A lone tyrosine lay among the helical residues of the binding site, which also took in a loop-like C-terminal tail. The target was a type II toxin-antitoxin system VapC family toxin from Kocuria, possibly one domain of it, and the binder was a 66-residue minibinder. All structures and binding outcomes described here were computed, and none was measured.

Target sequence: MTSDNKRAPRFVIDTCVIVSALMGDTENDPHPKADASVFELTQGEEGKSRLVLPAIVIAELNGTGILGGTNKPQAERQKMHSAITGYLDGLHFIPAEVDWFTAQTAAALAYDHMLKPMDALIAATALTVQADALLTWDDHLLRLDGKPDFTVPVRKPVDGGGQGAFDLAGPGFDPLQN

Starting design: FPKLNPAGITLALTKAYKRGKPSDGIKFDAQYAKDNKQEFADFITKKQGKEAAEKFLAAVDKILAQ

In the starting model, the binder's N-terminal loop lay against target Ala21 to Gly24, Lys79 and Met80. Helix 1 ran past target Val38, Glu45 and Tyr87, helix 2 met the stretch from Lys79 to Asp89, and all three helices touched the tail. A script chose the replacements, always in the binder, and each variant was compared with the running best, initially the starting design.

## Round 1

L4M, F28S and Q48L together gave a large predicted loss. Binder Leu4 had rested against target Leu22 and Met23, Phe28 had covered target Lys79, Ser82 and Ala83, and Gln48 had hydrogen-bonded to the backbone of target Phe166. The variant could not be placed reliably, so its contacts were unknown. Losing an aromatic ring and a polar amide may have mattered, but no replacement could be singled out.

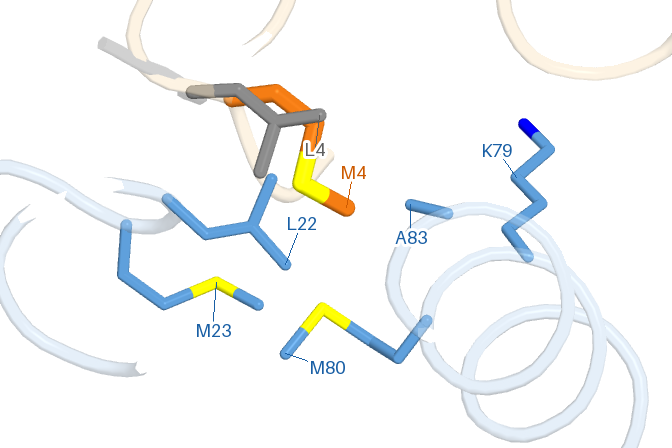
L4M near target Leu22, Met23 and Met80, with the old side chain gray, the new one orange and target residues blue. These views use one predicted model apiece and draw its polar contacts as dashes; the text goes by what most predictions agree on, which may be fewer bonds.

## Round 2

With K18R, predicted binding was reduced. Lys18, in binder helix 1, had formed a salt bridge with target Asp167 and a hydrogen bond to the Pro171 backbone. Arginine kept the charge but found no lasting partner, and binder Thr14 and Gln48 also lost contacts with the tail. The bulkier guanidinium group may have fitted poorly where the lysine amine had sat.

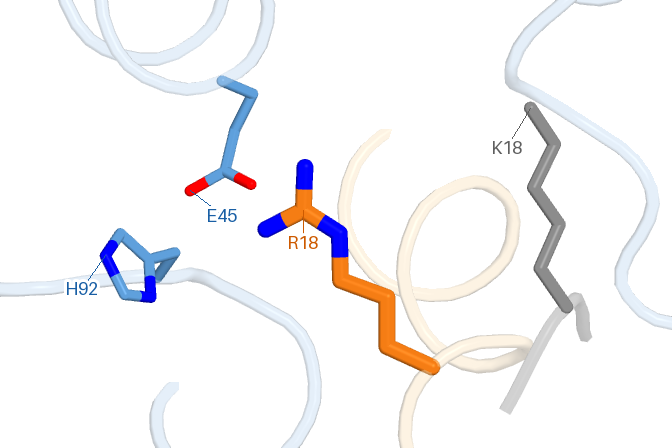
K18R with target Glu45 and His92, the old binder laid onto the new pose.

## Round 3

The predicted effect of I26L was strongly negative. Ile26, in binder helix 2, had lain against target Gly86 and Asp89, and the leucine variant had no dependable binding pose. Because the two residues are isomers of similar hydrophobicity, the result suggested that exact shape mattered here, either at the interface or within the binder's fold.

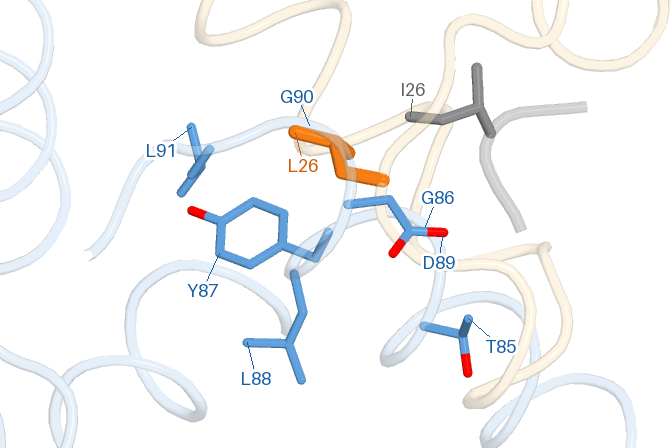
I26L near target Gly86 and Asp89, the variant laid onto the earlier design's pose.

## Round 4

The variant carrying K3Y, E54M and K55E was inferior by the score. Binder position 3 only grazed target Met23 before and after, and Met54 gave up a faint contact with target Leu176. Lys55, in helix 3, had leaned on Leu176, whereas Glu55 merely brushed target Phe166 and Leu168. Binder Thr14 also shifted from Leu168 and Phe173 to Phe166. A disturbed fit to the tail was a plausible cause, although the replacements were not separated.

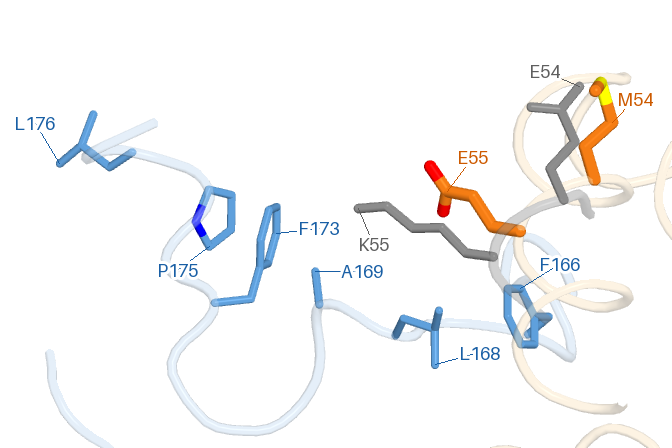
K55E and E54M near target Phe166, Leu168 and Leu176.

## Round 5

Q48R was predicted to diminish binding. Gln48, in binder helix 2, had touched target Ala165 and Phe166 and hydrogen-bonded to the Phe166 backbone. Arginine instead lay along target Asp167, Ala169 and Gly170 and formed a salt bridge with Asp167, while binder Tyr17 lost target Phe173. The new ion pair apparently did not repay the lost backbone bond and the rearranged packing.

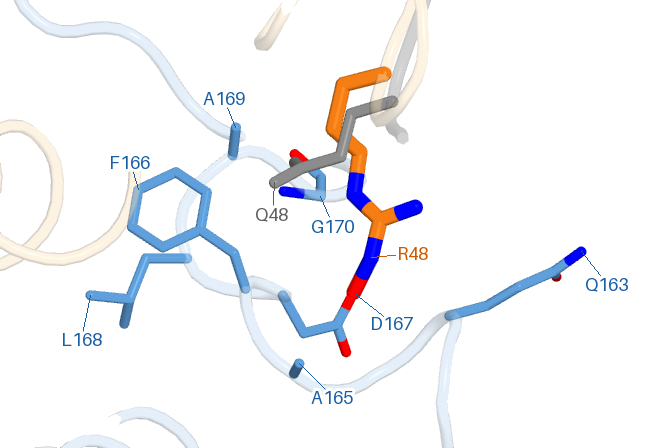
Q48R near target Phe166, Asp167, Ala169 and Gly170.

## Round 6

For Y17V, I26V, D29Y and A52Q, predicted binding was sharply reduced. Binder Tyr17 had met target Phe173 and Pro175, Ala52 had touched target Leu168, and Ile26 and Asp29 had flanked target Gly86, with Asp29 bonded to the Tyr87 backbone. No trustworthy pose emerged. Changing Ile26 had been damaging by itself in round 3, but any of these replacements could have contributed.

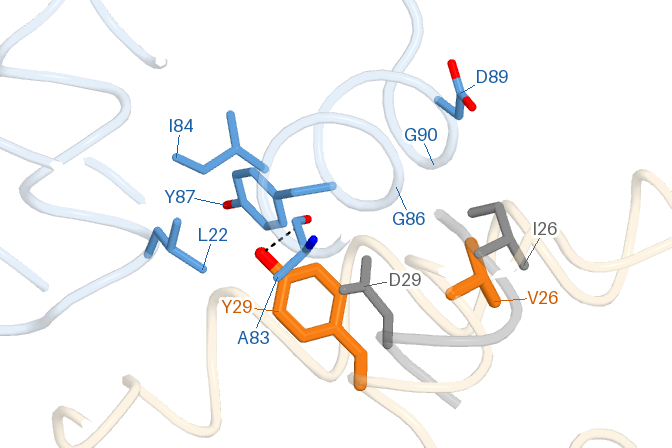
D29Y and I26V near target Gly86, Tyr87 and Asp89.

## Round 7

G8S produced a large predicted gain. Gly8, in binder helix 1, had been only just within reach of target Ala21, Val38 and Tyr87. Serine hydrogen-bonded to the Ala21 backbone and to Tyr87, and also nestled against that tyrosine. Elsewhere, binder Leu4 reached target Met80 and Asp29 reached target Ala83. The small hydroxyl side chain probably filled a gap while satisfying polar groups on both sides. This variant became the running best.

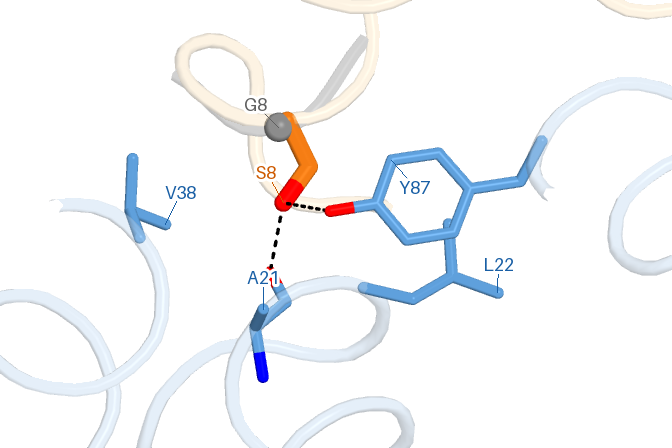
G8S among target Ala21, Leu22, Val38 and Tyr87.

## Round 8

A7E, S23T, D29L and K37Q were together predicted to boost binding. Binder Leu29 kept the contacts with target Ala83 and Gly86 but gave up the bond to the Tyr87 backbone. Thr23 retained serine's hydrogen bond to target Asp89 and added packing. Glu7 still touched target Val38 but brought like charge near Asp35, and position 37 stayed off the interface.

Binder Tyr17 and Gln48 gained bonds to the target backbone at Asp174 and Leu168, respectively, while Lys18 lost its salt bridge. A nonpolar leucine may have suited the Ala83 and Gly86 surface better than aspartate, though the credit could not be divided. All four replacements were carried forward.

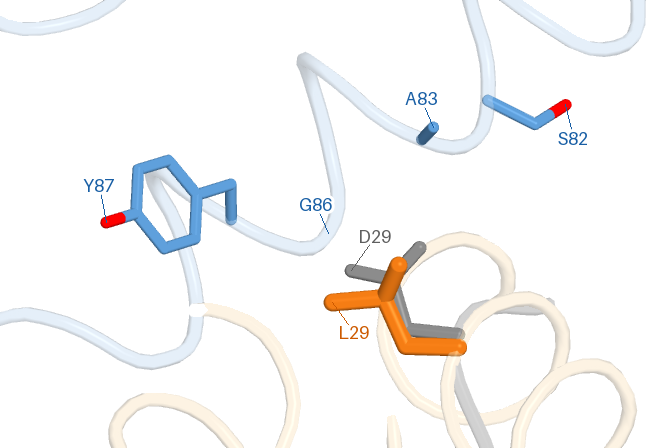
D29L near target Ser82, Ala83, Gly86 and Tyr87.

## Round 9

The combination of E7V, I26Y and K47T was far inferior by the score. Binder Val7 kept the contact with target Val38 and removed the like-charge pairing with Asp35. Tyr26, however, only skimmed target Asp89, against which isoleucine had rested, and Thr47 lost a marginal contact with target Gly162. Binder Leu11 also parted from target Leu41. The result was consistent with a shape requirement at position 26, without isolating it.

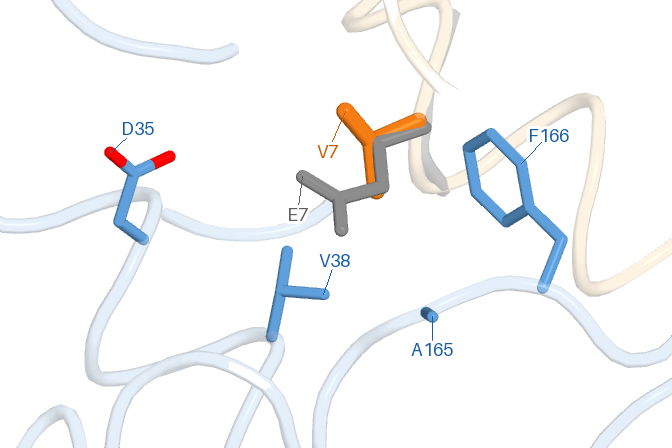
E7V near target Asp35 and Val38.

## Round 10

Q38K left predicted binding essentially unchanged. Neither glutamine nor lysine at this position in binder helix 2 engaged the target consistently, which probably explained why the added charge made little difference. The replacement was not kept.

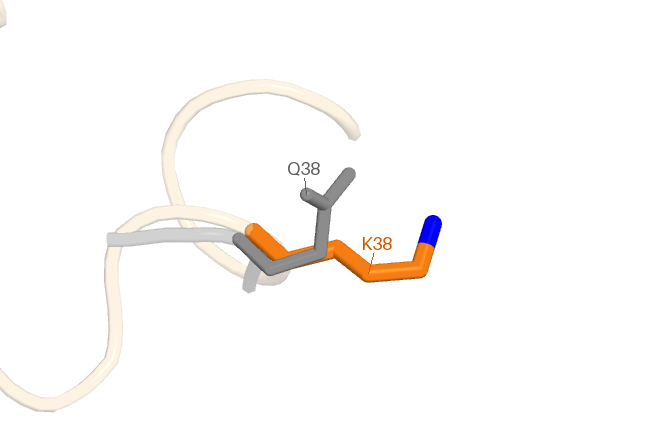
Q38K, with no target residue close enough to be drawn.

## Round 11

A large predicted loss followed K3E, L11R and I26L. Leu11, in binder helix 1, had been surrounded by target Leu41, Thr42, Glu45, Leu91 and Phe166. Arginine kept only Phe166 and bonded to the Gly164 backbone. The pose shifted, and binder Ser8 lost its bond to target Tyr87. Contacts at binder positions 3 and 26 were unchanged. A charged side chain probably suited this largely nonpolar pocket poorly, but I26L had already been harmful alone.

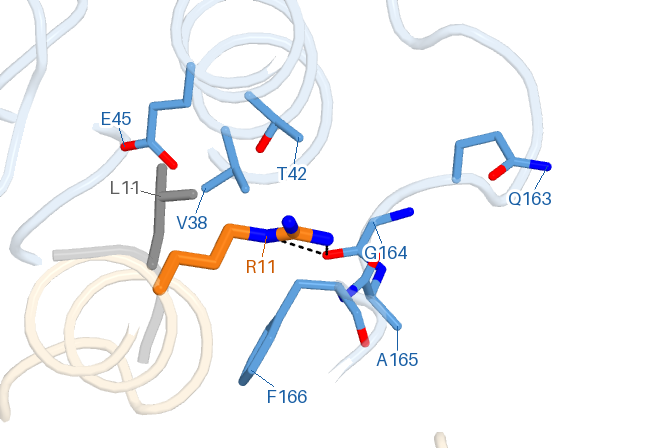
L11R near target Thr42, Glu45, Gly164 and Phe166.

## Round 12

T10F, A12Q, R19S and I44N were predicted to diminish binding greatly. The larger binder residues reached further, Phe10 adding target Leu168 to Phe166 and Gln12 adding target Gly90 to Tyr87. Ser19 lost arginine's hydrogen bonds to target His92 and the Asp89 backbone, and Asn44 lost isoleucine's contact with Leu168. The bond from binder Ser8 to Tyr87 also disappeared. These losses, perhaps with crowding along helix 1, seemed to outweigh the added surface.

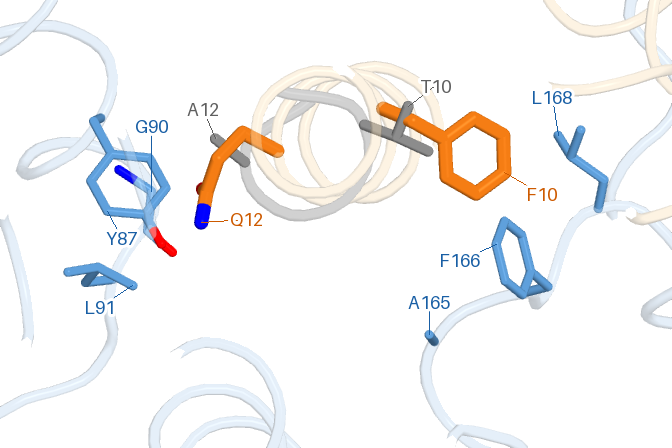
A12Q and T10F near target Tyr87, Gly90, Phe166 and Leu168.

## Round 13

With P2D, A12K, K18V and F56I, the predicted effect was strongly negative. Binder Pro2 had sat against target Met23 and Met80, whereas aspartate scarcely reached Met23. Lys12 added bonds to the backbone of target Tyr87 and Asp89, and Val18 and Ile56 made closer contact with the tail. Yet binder Ser8 lost its bond to Tyr87, and Leu11 lost target Leu41 and Thr42. As in round 12, a longer residue at position 12 may have displaced helix 1.

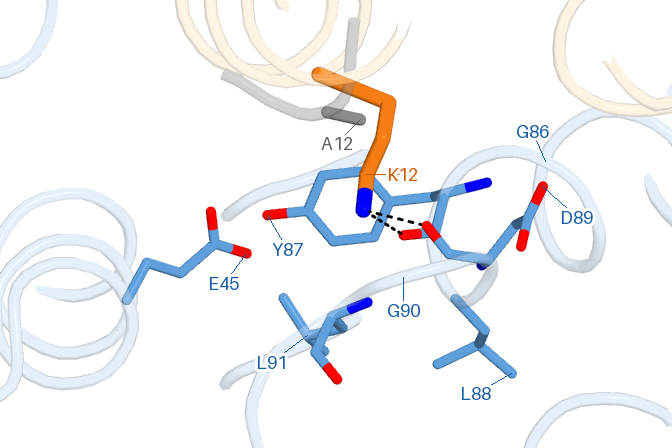
A12K near target Tyr87, Asp89 and Gly90.

## Round 14

F1I brought no clear predicted gain or loss. Phe1, at the binder's N terminus, had touched target Lys79 and Met80, and isoleucine kept only Lys79. Binder Leu4 lost target Met23, while Leu29 gained target Tyr87. An aromatic ring thus seemed dispensable here. The running best retained Phe1.

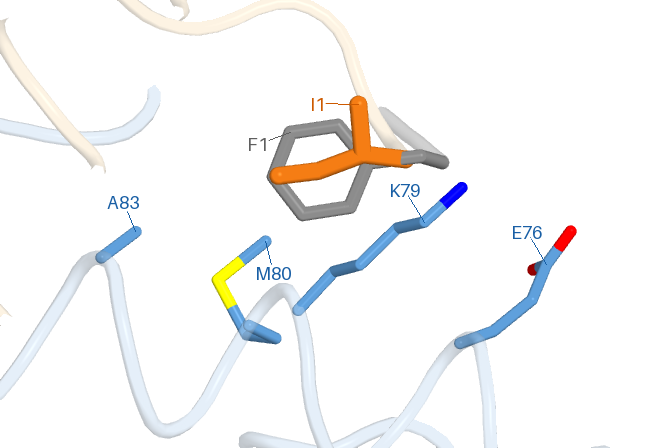
F1I near target Lys79 and Met80.

## Round 15

With K15Q, P22N and T45I, predicted binding was improved. Lys15, in binder helix 1, had bonded to the backbone of target Glu45, whereas glutamine hydrogen-bonded to that glutamate and lay against it. Binder positions 22 and 45 stayed away from the target. Binder Arg19 exchanged its bond to the target Asp89 backbone for a salt bridge with Glu45, binder Lys21 took up that backbone, and Tyr17 let go of target Asp174. A better polar network around Glu45 was a plausible explanation, though no replacement was tested alone. All three entered the running best.

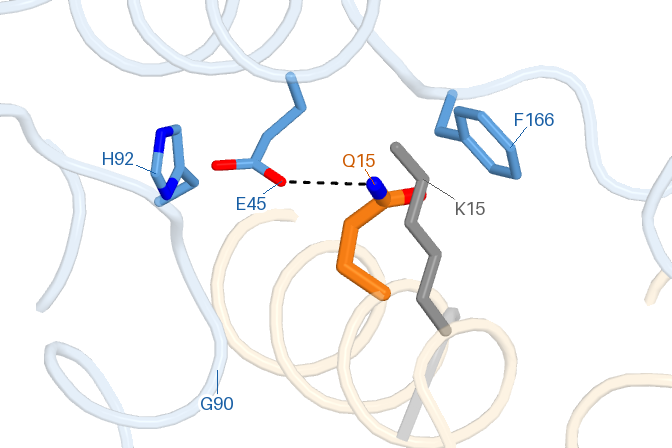
K15Q near target Glu45, Gly90 and His92.

## Round 16

F1I, A16E and A52L together incurred a large predicted loss. Binder Ile1 kept target Lys79 and Met80, and Glu16, like alanine, was only at the fringe of target Gly90. Ala52 had touched target Leu168, but leucine met Ala169 and Phe173 instead. Binder Gln15 lost its bond to target Glu45, and Leu11 lost target Phe166. Since F1I had been neutral earlier, the added charge at position 16 or the bulk at position 52 was the likelier cause.

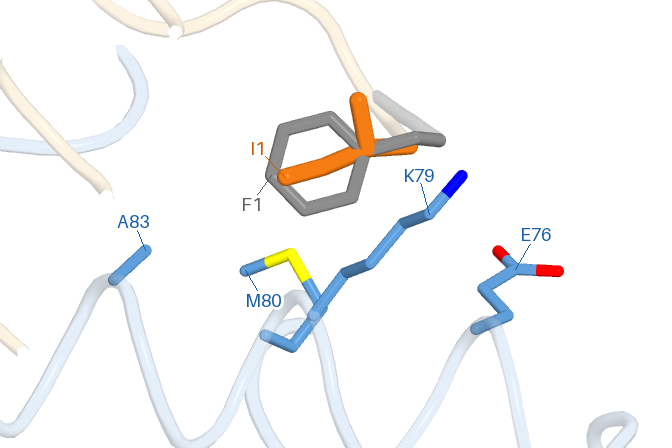
F1I near target Lys79, Met80 and Ala83.

## Round 17

The variant with L4F, E7L, L11P and Q48G was inferior by the score. Binder Phe4 extended its contacts to target Met80 and Ala83, and Leu7 lay against target Asp35, Val38 and Phe166 without charge repulsion. Pro11 left the leucine's pocket and touched only target Ala165, Gly48 lost glutamine's bonds to the tail backbone, and binder Ser8 lost its bond to target Tyr87. Proline and glycine also tend to destabilize helices, so these two replacements may have outweighed the added packing.

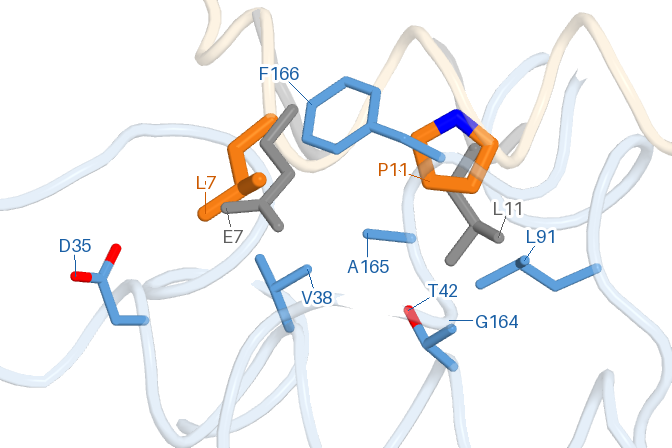
L11P and E7L near target Asp35, Val38, Ala165 and Phe166.

## Final design

The best design overall came from round 15 and carried A7E, G8S, K15Q, P22N, S23T, D29L, K37Q and T45I. It was far superior to the start by the score, and its interface was predicted with confidence.

Final sequence: FPKLNPESITLALTQAYKRGKNTDGIKFLAQYAKDNQQEFADFIIKKQGKEAAEKFLAAVDKILAQ

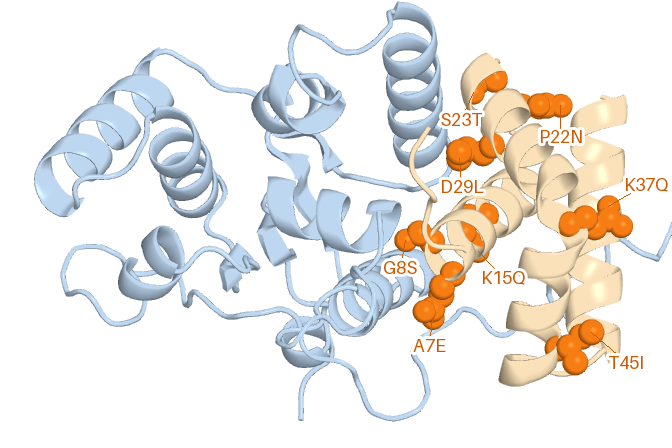
The final complex, with the target pale blue, the binder pale orange and the side chains that differed from the start as orange spheres.

## What the predictions favored

The predictions favored a small hydroxyl side chain at binder position 8, bridging target Tyr87 and the Ala21 backbone; this was the only gain traced to a single replacement. Nearby, they favored Leu11 in the pocket formed by target Leu41, Thr42 and Leu91, and a small Ala12 against Tyr87, although both were changed only alongside other positions.

On the target helix bearing Tyr87, the preferred design used Ile26, Phe28 and Leu29 for packing and Thr23 for a hydrogen bond to Asp89. Every variant that replaced Ile26 suffered a large predicted loss. Target Glu45 was met by the hydrogen-bond donors Gln15 and Arg19, and target Met23 and Met80 by the binder's nonpolar N-terminal residues. The tail was held by Gln48 through backbone hydrogen bonds and by Thr14, Tyr17, Ala52 and Lys55 through contacts with Leu168, Phe173 or Pro175.

The predictions argued against arginine at binder positions 18 and 48 and, less directly, against charge or proline at position 11 and extra bulk at positions 12 and 52. Positions 1 and 38 each tolerated the replacement tried. New contacts generally failed to raise predicted binding when Ser8 or Leu11 lost its hold on the target.